# Fitting a minibinder to a Burkholderia helix-turn-helix protein

A surface that mixes oily side chains with charged ones poses a chemical problem: a binder must cover the nonpolar parts without stranding polar groups away from water or a partner. The site on this target, a helix-turn-helix domain-containing protein from Burkholderia, was such a surface, with tryptophan, methionine, isoleucine and valine set among arginines on helices and loops.

The target sequence, possibly one domain of the full protein, was: MNLIETAVAHAGGLTQFTKALNERISRPLTYQAVKKWIERGRLPRTEWTGETHYADAIENLTGGRVLRADLMRIDVSAANATEGGSLK

The starting design, a 72-residue minibinder, was: SFPKKPGESADDFIIRILDAFFDGKLTRADIRAAARFIRRVIREKEEKGIKGKLSVENIEFIAANLEEALAS

Structure prediction before any mutation:
């Protein structure tokens, strides 16, 4: 279960999460957008460009159970393993 | 390697870096080079007042995230 799914479960489901999130952001979004985040396991590109602040809102609405820093982490282990994938 | 294309703007290249990063297509060496490039673009934008699709604030955030990924 990814961190976005964890935050959704904490809020009591997709509709309740979307409502709580929309209370904390300037432009409301639909639960379909949140479903896409769950499917991808990450927030949209706009979060990394600084155009949106969903990670802060999620940390806030979960009372710190899901942290911004963790939501923004992208694992490079697969790329590193490929690069250093000699027979060890 | 992940080179900038001829005639590609710095901002368009940064966006393409992000897409490749999300897709797991960048090696750690690529990520390191990308972060260093973005830091150069930040200095250039600040020194020369250059504007584009991405503000200094936006690309600084991107650079910090790439650097954090290298630390993990």
């Amino acid at each position: 279960m990814n961190l976005i799914e964890t935050a959704v479960a904490h809020a009591g489901g997709l509709t309740q999460f979307t409502k709580a999130l929309n209370e904390r952001i300037s432009r409301p979004l639909t639960y379909q957008a949140v479903k896409k985040w769950i499917e991808r396991g990450r927030l949209p590109r706009t979060e990394w460009t600084g155009e949106t602040h969903y990670a802060d809102a999620i940390e806030n609405l979960t009372g710190g159970r899901v942290l911004r820093a963790d939501l923004m982490r992208i694992d490079v282990s697969a790329a590193n393993a490929t690069e250093g994938g000699s027979l060890k | 390697s992940f080179p900038k294309k001829p005639g590609e703007s710095a901002d368009d290249f940064i966006i393409r870096i992000l897409d490749a990063f999300f897709d797991g297509k960048l090696t750690r060496a690529d990520i390191r080079a990308a972060a260093r490039f973005i830091r150069r673009v930040i200095r250039e934008k600040e020194e020369k007042g250059i504007k584009g699709k991405l503000s200094v604030e936006n690309i600084e955030f991107i650079a910090a995230n790439l650097e954090e990924a290298l630390a993990s």

All structures and binding effects described here were predicted by computation, and none was measured. Each step made one substitution in the best binder so far, called the reference, and was judged against it.

## Step 1: I62Y

Binder I62, in helix 3, rested against target W48. Replacing it with tyrosine was predicted to be harmful, and the starting design remained the reference. The variant could not be placed on the target with confidence, so its contacts were unknown. A long aromatic side chain with a polar tip may have been too much for the space beside the tryptophan.

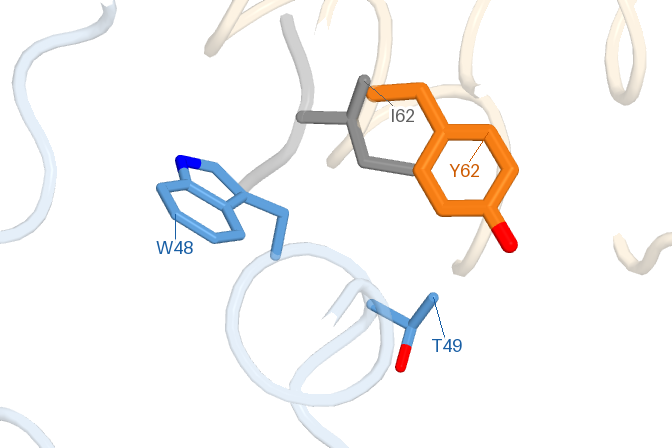
I62Y beside target W48 and T49, with the old side chain in gray, the new one in orange and target residues in blue. The close-ups each come from a single predicted structure, whose polar contacts are dashed; only those that persist from model to model count as bonds in the text.

## Step 2: R28K

In helix 2, binder R28 lay against target N80 and made a backbone hydrogen bond to target E83. Lysine was predicted to be harmless but no improvement, and it was not kept. K28 had no lasting target contact, while binder N65 gained a hydrogen bond to the backbone of target M72. Either loss and gain balanced, or the arginine's contacts had been worth little.

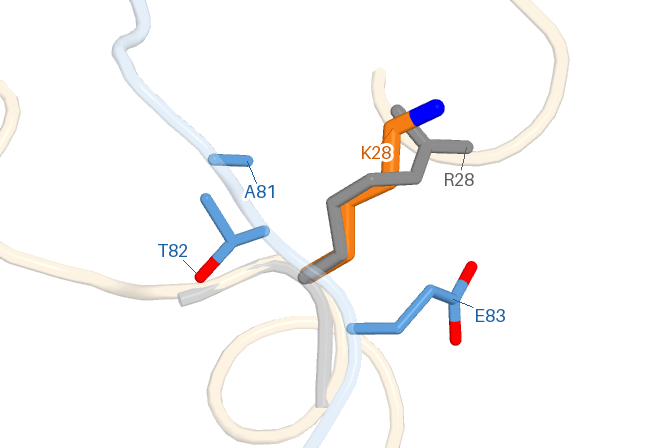
R28K with target A81, T82 and E83, the old binder superimposed on the new pose.

## Step 3: N58D

Binder N58, in helix 3, sat against target T49 and hydrogen-bonded to its backbone. The prediction for aspartate was harmful, so asparagine stayed. No reliable bound arrangement emerged. Aspartate has nearly the same shape as asparagine, which suggested that the trouble was chemical: it added a negative charge and removed a hydrogen-bond donor.

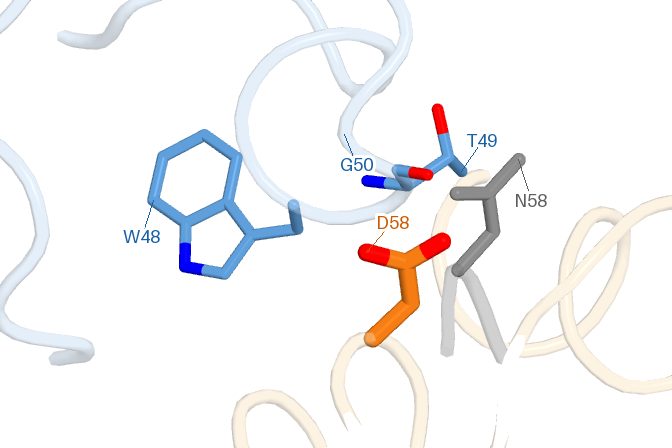
N58D with target W48, T49 and G50.

## Step 4: I38V

Binder I38, in helix 2, had no consistent contact with the target. Shortening it to valine was predicted to be helpful, and the variant became the reference.

V38 made no steady contact either, but the binder shifted on the target. Binder E57 gained a salt bridge with target R68, and binder N65 a hydrogen bond to the backbone of target M72. Removing one carbon may have let the helices settle differently, improving the presentation of helix 3 from a distance.

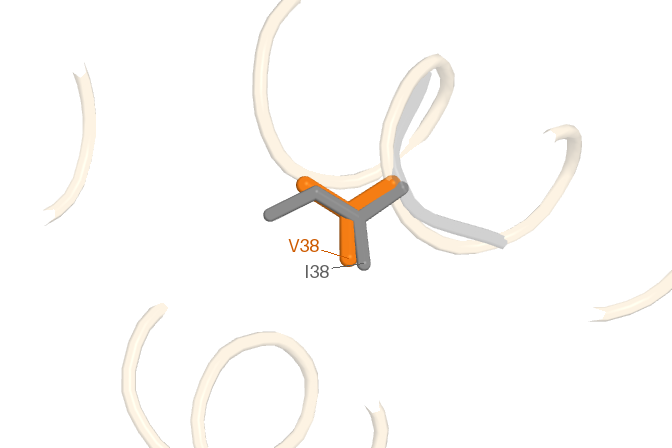
I38V, the old binder superimposed on the new pose, with no target residue near enough to draw.

## Step 5: D19N

In helix 1, binder D19 leaned on target R45 and formed a salt bridge with it. Its neutral counterpart, asparagine, was predicted to be helpful and was carried forward.

N19 only brushed target R45, but binder D23 now made a salt bridge to that arginine. Binder F21 also lost its packing against target V76. The arginine had thus changed acidic partners, and perhaps the new pairing was better placed, or the binder benefited from having less negative charge on adjacent helical turns.

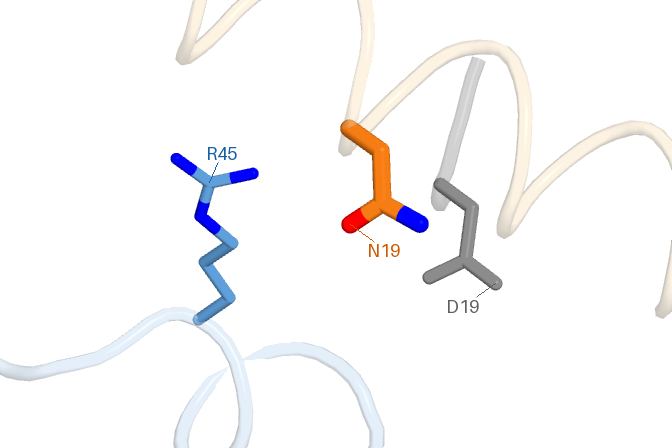
D19N with target R45.

## Step 6: A69F

Binder A69, in helix 3, had touched target V76 at the start but held no steady contact in the current reference. Phenylalanine came out as harmless in the prediction, with no clear gain, so alanine was retained. The binder moved, and F69 merely grazed target V76 and K88. The ring probably covered too little nonpolar surface to matter.

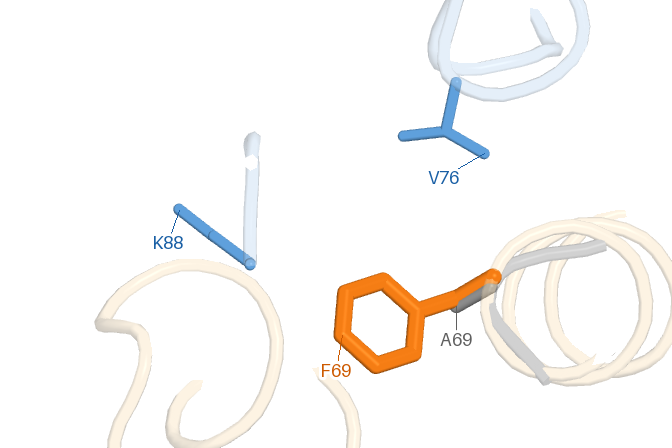
A69F with target V76 and K88, the old binder superimposed on the new pose.

## Step 7: F22M

Binder F22, in helix 1, nestled among target R42, R45, W48 and I74. Methionine was predicted to be helpful here and entered the reference.

M22 kept all of those partners, and binder F21 regained its contact with target V76. A flexible, nonpolar chain may have fitted this cluster more comfortably than a rigid ring, allowing its neighbor to settle too.

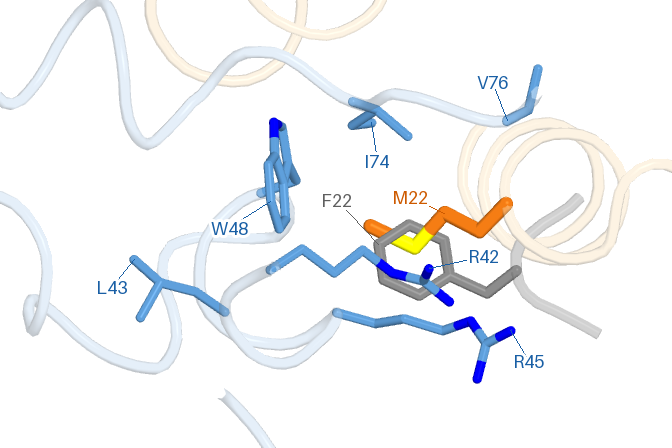
F22M among target R42, L43, R45, W48, I74 and V76.

## Step 8: I62F

Binder I62, still packed against target W48, was changed to phenylalanine. This was predicted to be severely harmful, and isoleucine stayed. F62 made only glancing contact with target W48 and I74, and the binder was displaced. Since tyrosine had also done poorly, the likely problem was the bulk and shape of an aromatic ring, with or without a hydroxyl.

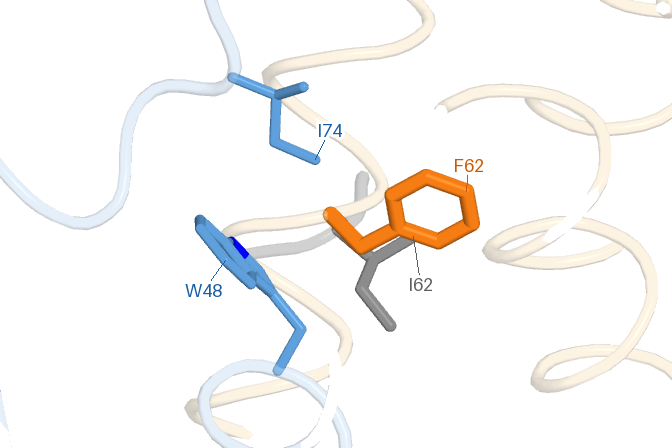
I62F with target W48 and I74.

## Step 9: N65Q

By now binder N65, in helix 3, hydrogen-bonded to the backbone of target M72 and I74 and lay against target R73 and I74. Lengthening it to glutamine was predicted to be very harmful, leaving the reference unchanged.

Q65 preserved the packing and the bond to target I74 but lost the bond to target M72. Hydrogen bonds depend on distance and angle, and the extra methylene probably kept the same amide from satisfying both backbone partners.

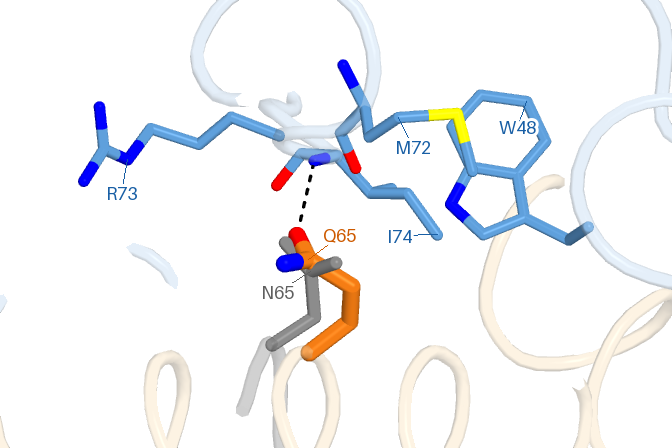
N65Q with target W48, M72, R73 and I74.

## Step 10: G24H

Binder G24, in the loop after helix 1, lightly touched target N80. Histidine was predicted to be harmless, making no appreciable difference, and was not adopted. H24 skimmed target D75, V76 and A79, while binder I15 gained packing against target T49. These added contacts were apparently too slight to help, or were offset by giving up glycine's backbone freedom.

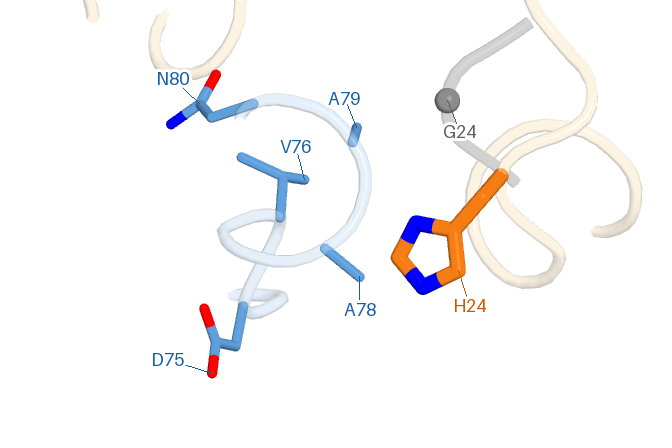
G24H with target D75, V76, A78, A79 and N80.

## Step 11: F61Q

In helix 3, binder F61 rested on target R68 and M72. The substitution to glutamine was predicted to be helpful, and this variant took over as the reference.

Q61 packed against target W48 and M72, exchanging the arginine for the tryptophan. Its slimmer chain and polar tip may have suited a border between nonpolar and charged surface. No new hydrogen bond appeared, however, and the contacts explained the gain only in part.

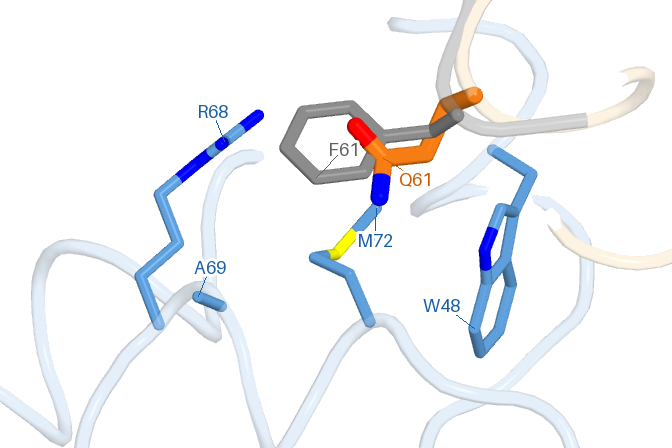
F61Q with target W48, R68, A69 and M72.

## Step 12: F21W

Binder F21, in helix 1, covered target I74 and V76. Enlarging it to tryptophan was predicted to be strongly harmful, so phenylalanine remained. W21 reached the same partners, but binder L18 lost its packing against target W48. The larger ring may have propped helix 1 away from the target, preserving its own contacts at a neighbor's expense.

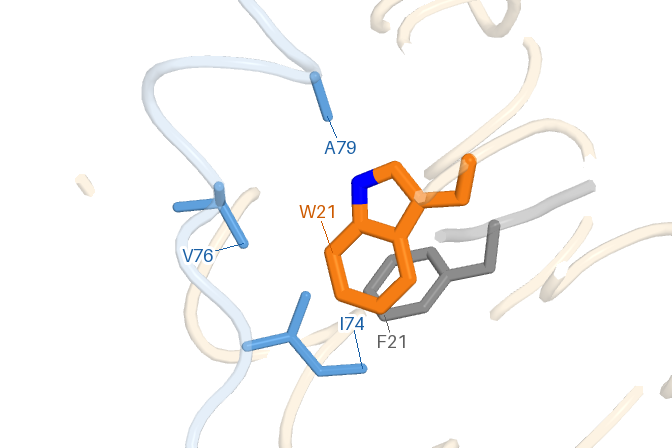
F21W with target I74, V76 and A79.

## Step 13: N65I

Isoleucine replaced binder N65, whose amide bonded to the backbone of target M72 and I74. The predicted effect was very harmful, and the variant was dropped.

I65 packed against target W48 and I74, but the binder shifted and its Q61 lost contact with target W48 and M72. A hydrocarbon side chain cannot make the amide's hydrogen bonds, and the new packing evidently did not compensate.

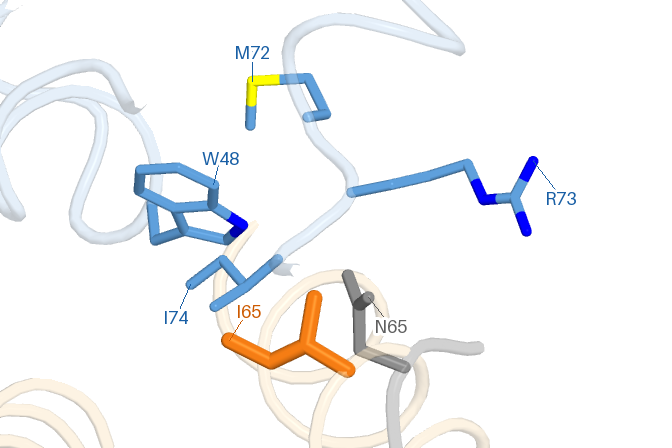
N65I with target W48, M72, R73 and I74.

## Step 14: N58E

Binder N58, which in this reference simply packed against target T49, became glutamate. The change was predicted to be severely harmful and was not kept. As with aspartate, the binder had no dependable placement. Both acids may have put negative charge where it was unwelcome, near the target backbone and target E51, although there were no reliable contacts to confirm this.

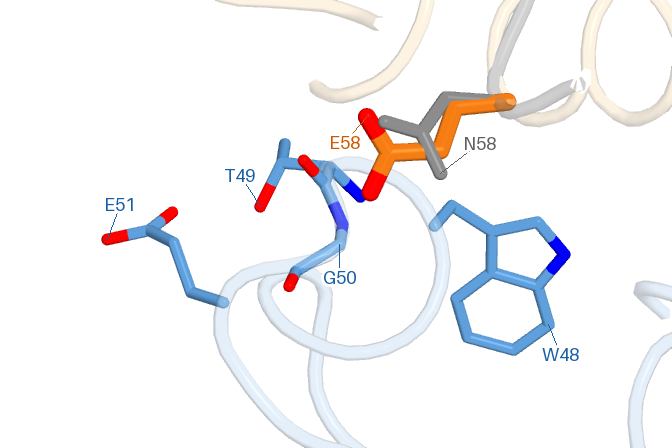
N58E with target W48, T49, G50 and E51, the variant superimposed on the earlier design's pose.

## Step 15: K53L

Binder K53, in the loop before helix 3, made only faint contact with target T49. Leucine was predicted to be harmful, so lysine stayed. L53 touched the same residue just as lightly, and the contacts did not explain the result. One possibility was that an exposed loop position suited a charged side chain better than an oily one.

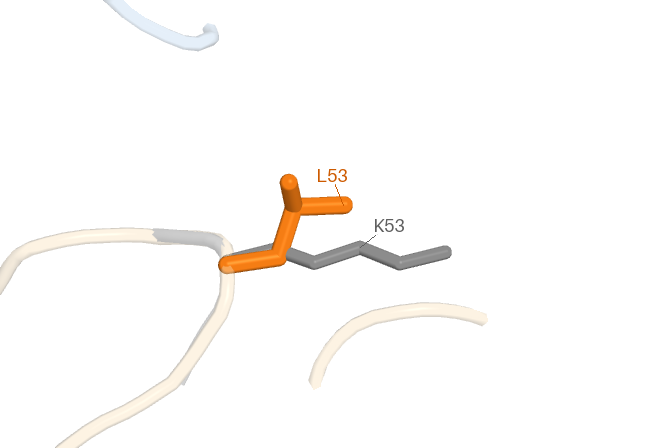
K53L, with no target residue near enough to draw.

## Step 16: N65V

Binder N65, lying along target R73 and I74 with its bonds to the target backbone, was exchanged for valine. The prediction was strongly harmful, and the reference stood. V65 retained only packing against target I74. Glutamine, isoleucine and valine differ in size and polarity, yet each lost the bond to target M72, pointing to asparagine's precise hydrogen bonding as the likely requirement.

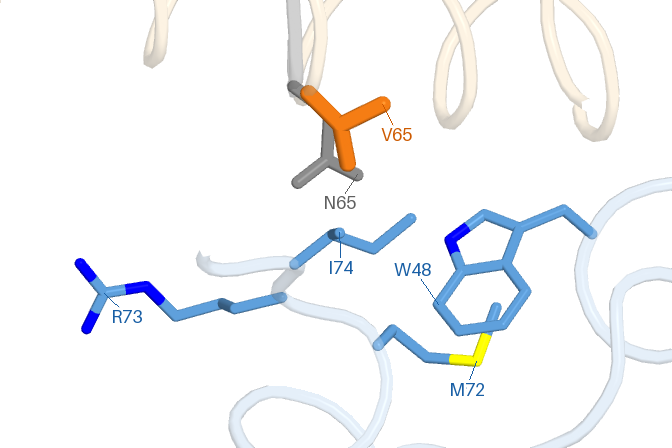
N65V with target W48, M72, R73 and I74.

## Step 17: M22D

Binder M22 packed among target R42, R45, W48 and I74 and made a backbone hydrogen bond to target R42. Aspartate in its place was predicted to be very harmful, and methionine was retained.

The variant had no trustworthy bound structure. Although nearby arginines might seem to invite an acid, short, charged aspartate probably could not replace the nonpolar packing against target W48 and I74, and would have been costly to remove from water.

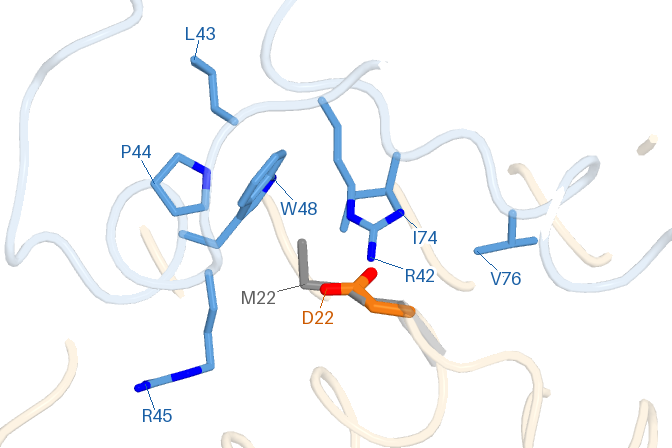
M22D with target R42, L43, P44, R45, W48, I74 and V76, the variant superimposed on the earlier design's pose.

## The final design

The best design was the reference established in step 11, carrying I38V, D19N, F22M and F61Q. It was predicted to be far better than the start, and its interface was modelled with confidence.

Its sequence was: SFPKKPGESADDFIIRILNAFMDGKLTRADIRAAARFVRRVIREKEEKGIKGKLSVENIEQIAANLEEALAS

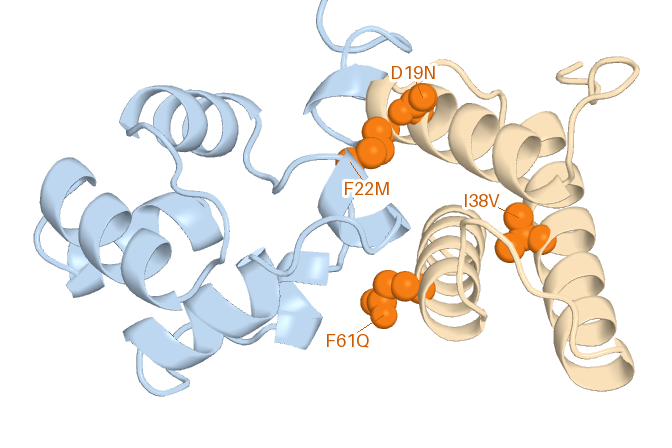
The whole final complex, with the target in pale blue, the binder in pale orange and the side chains that differ from the start as orange spheres.

## What this target wants from a binder

The predictions favored well-fitted nonpolar side chains over target W48, I74 and V76. Binder L18, F21 and M22 supplied them from helix 1, with flexible methionine preferred at position 22 and phenylalanine over tryptophan at 21. On helix 3, isoleucine suited position 62 better than either ring tried, and glutamine outdid phenylalanine at 61.

They also favored short, neutral amides at binder position 65, bonding to the backbone of target M72 and I74, and at position 58, against target T49. Polar partners met the target's arginines: in the final model, binder N19 hydrogen-bonded to target R45, while binder E57 and E68 formed salt bridges with target R68 and R73, respectively, though neither glutamate was tested by substitution. Outside the main interface, valine was preferred at binder position 38 and lysine at 53.

The changes to avoid, according to the predictions, were aromatic bulk at binder position 62, a larger ring at 21, acids at 22 or 58, and trading the asparagine at 65 for a longer amide or a branched hydrocarbon.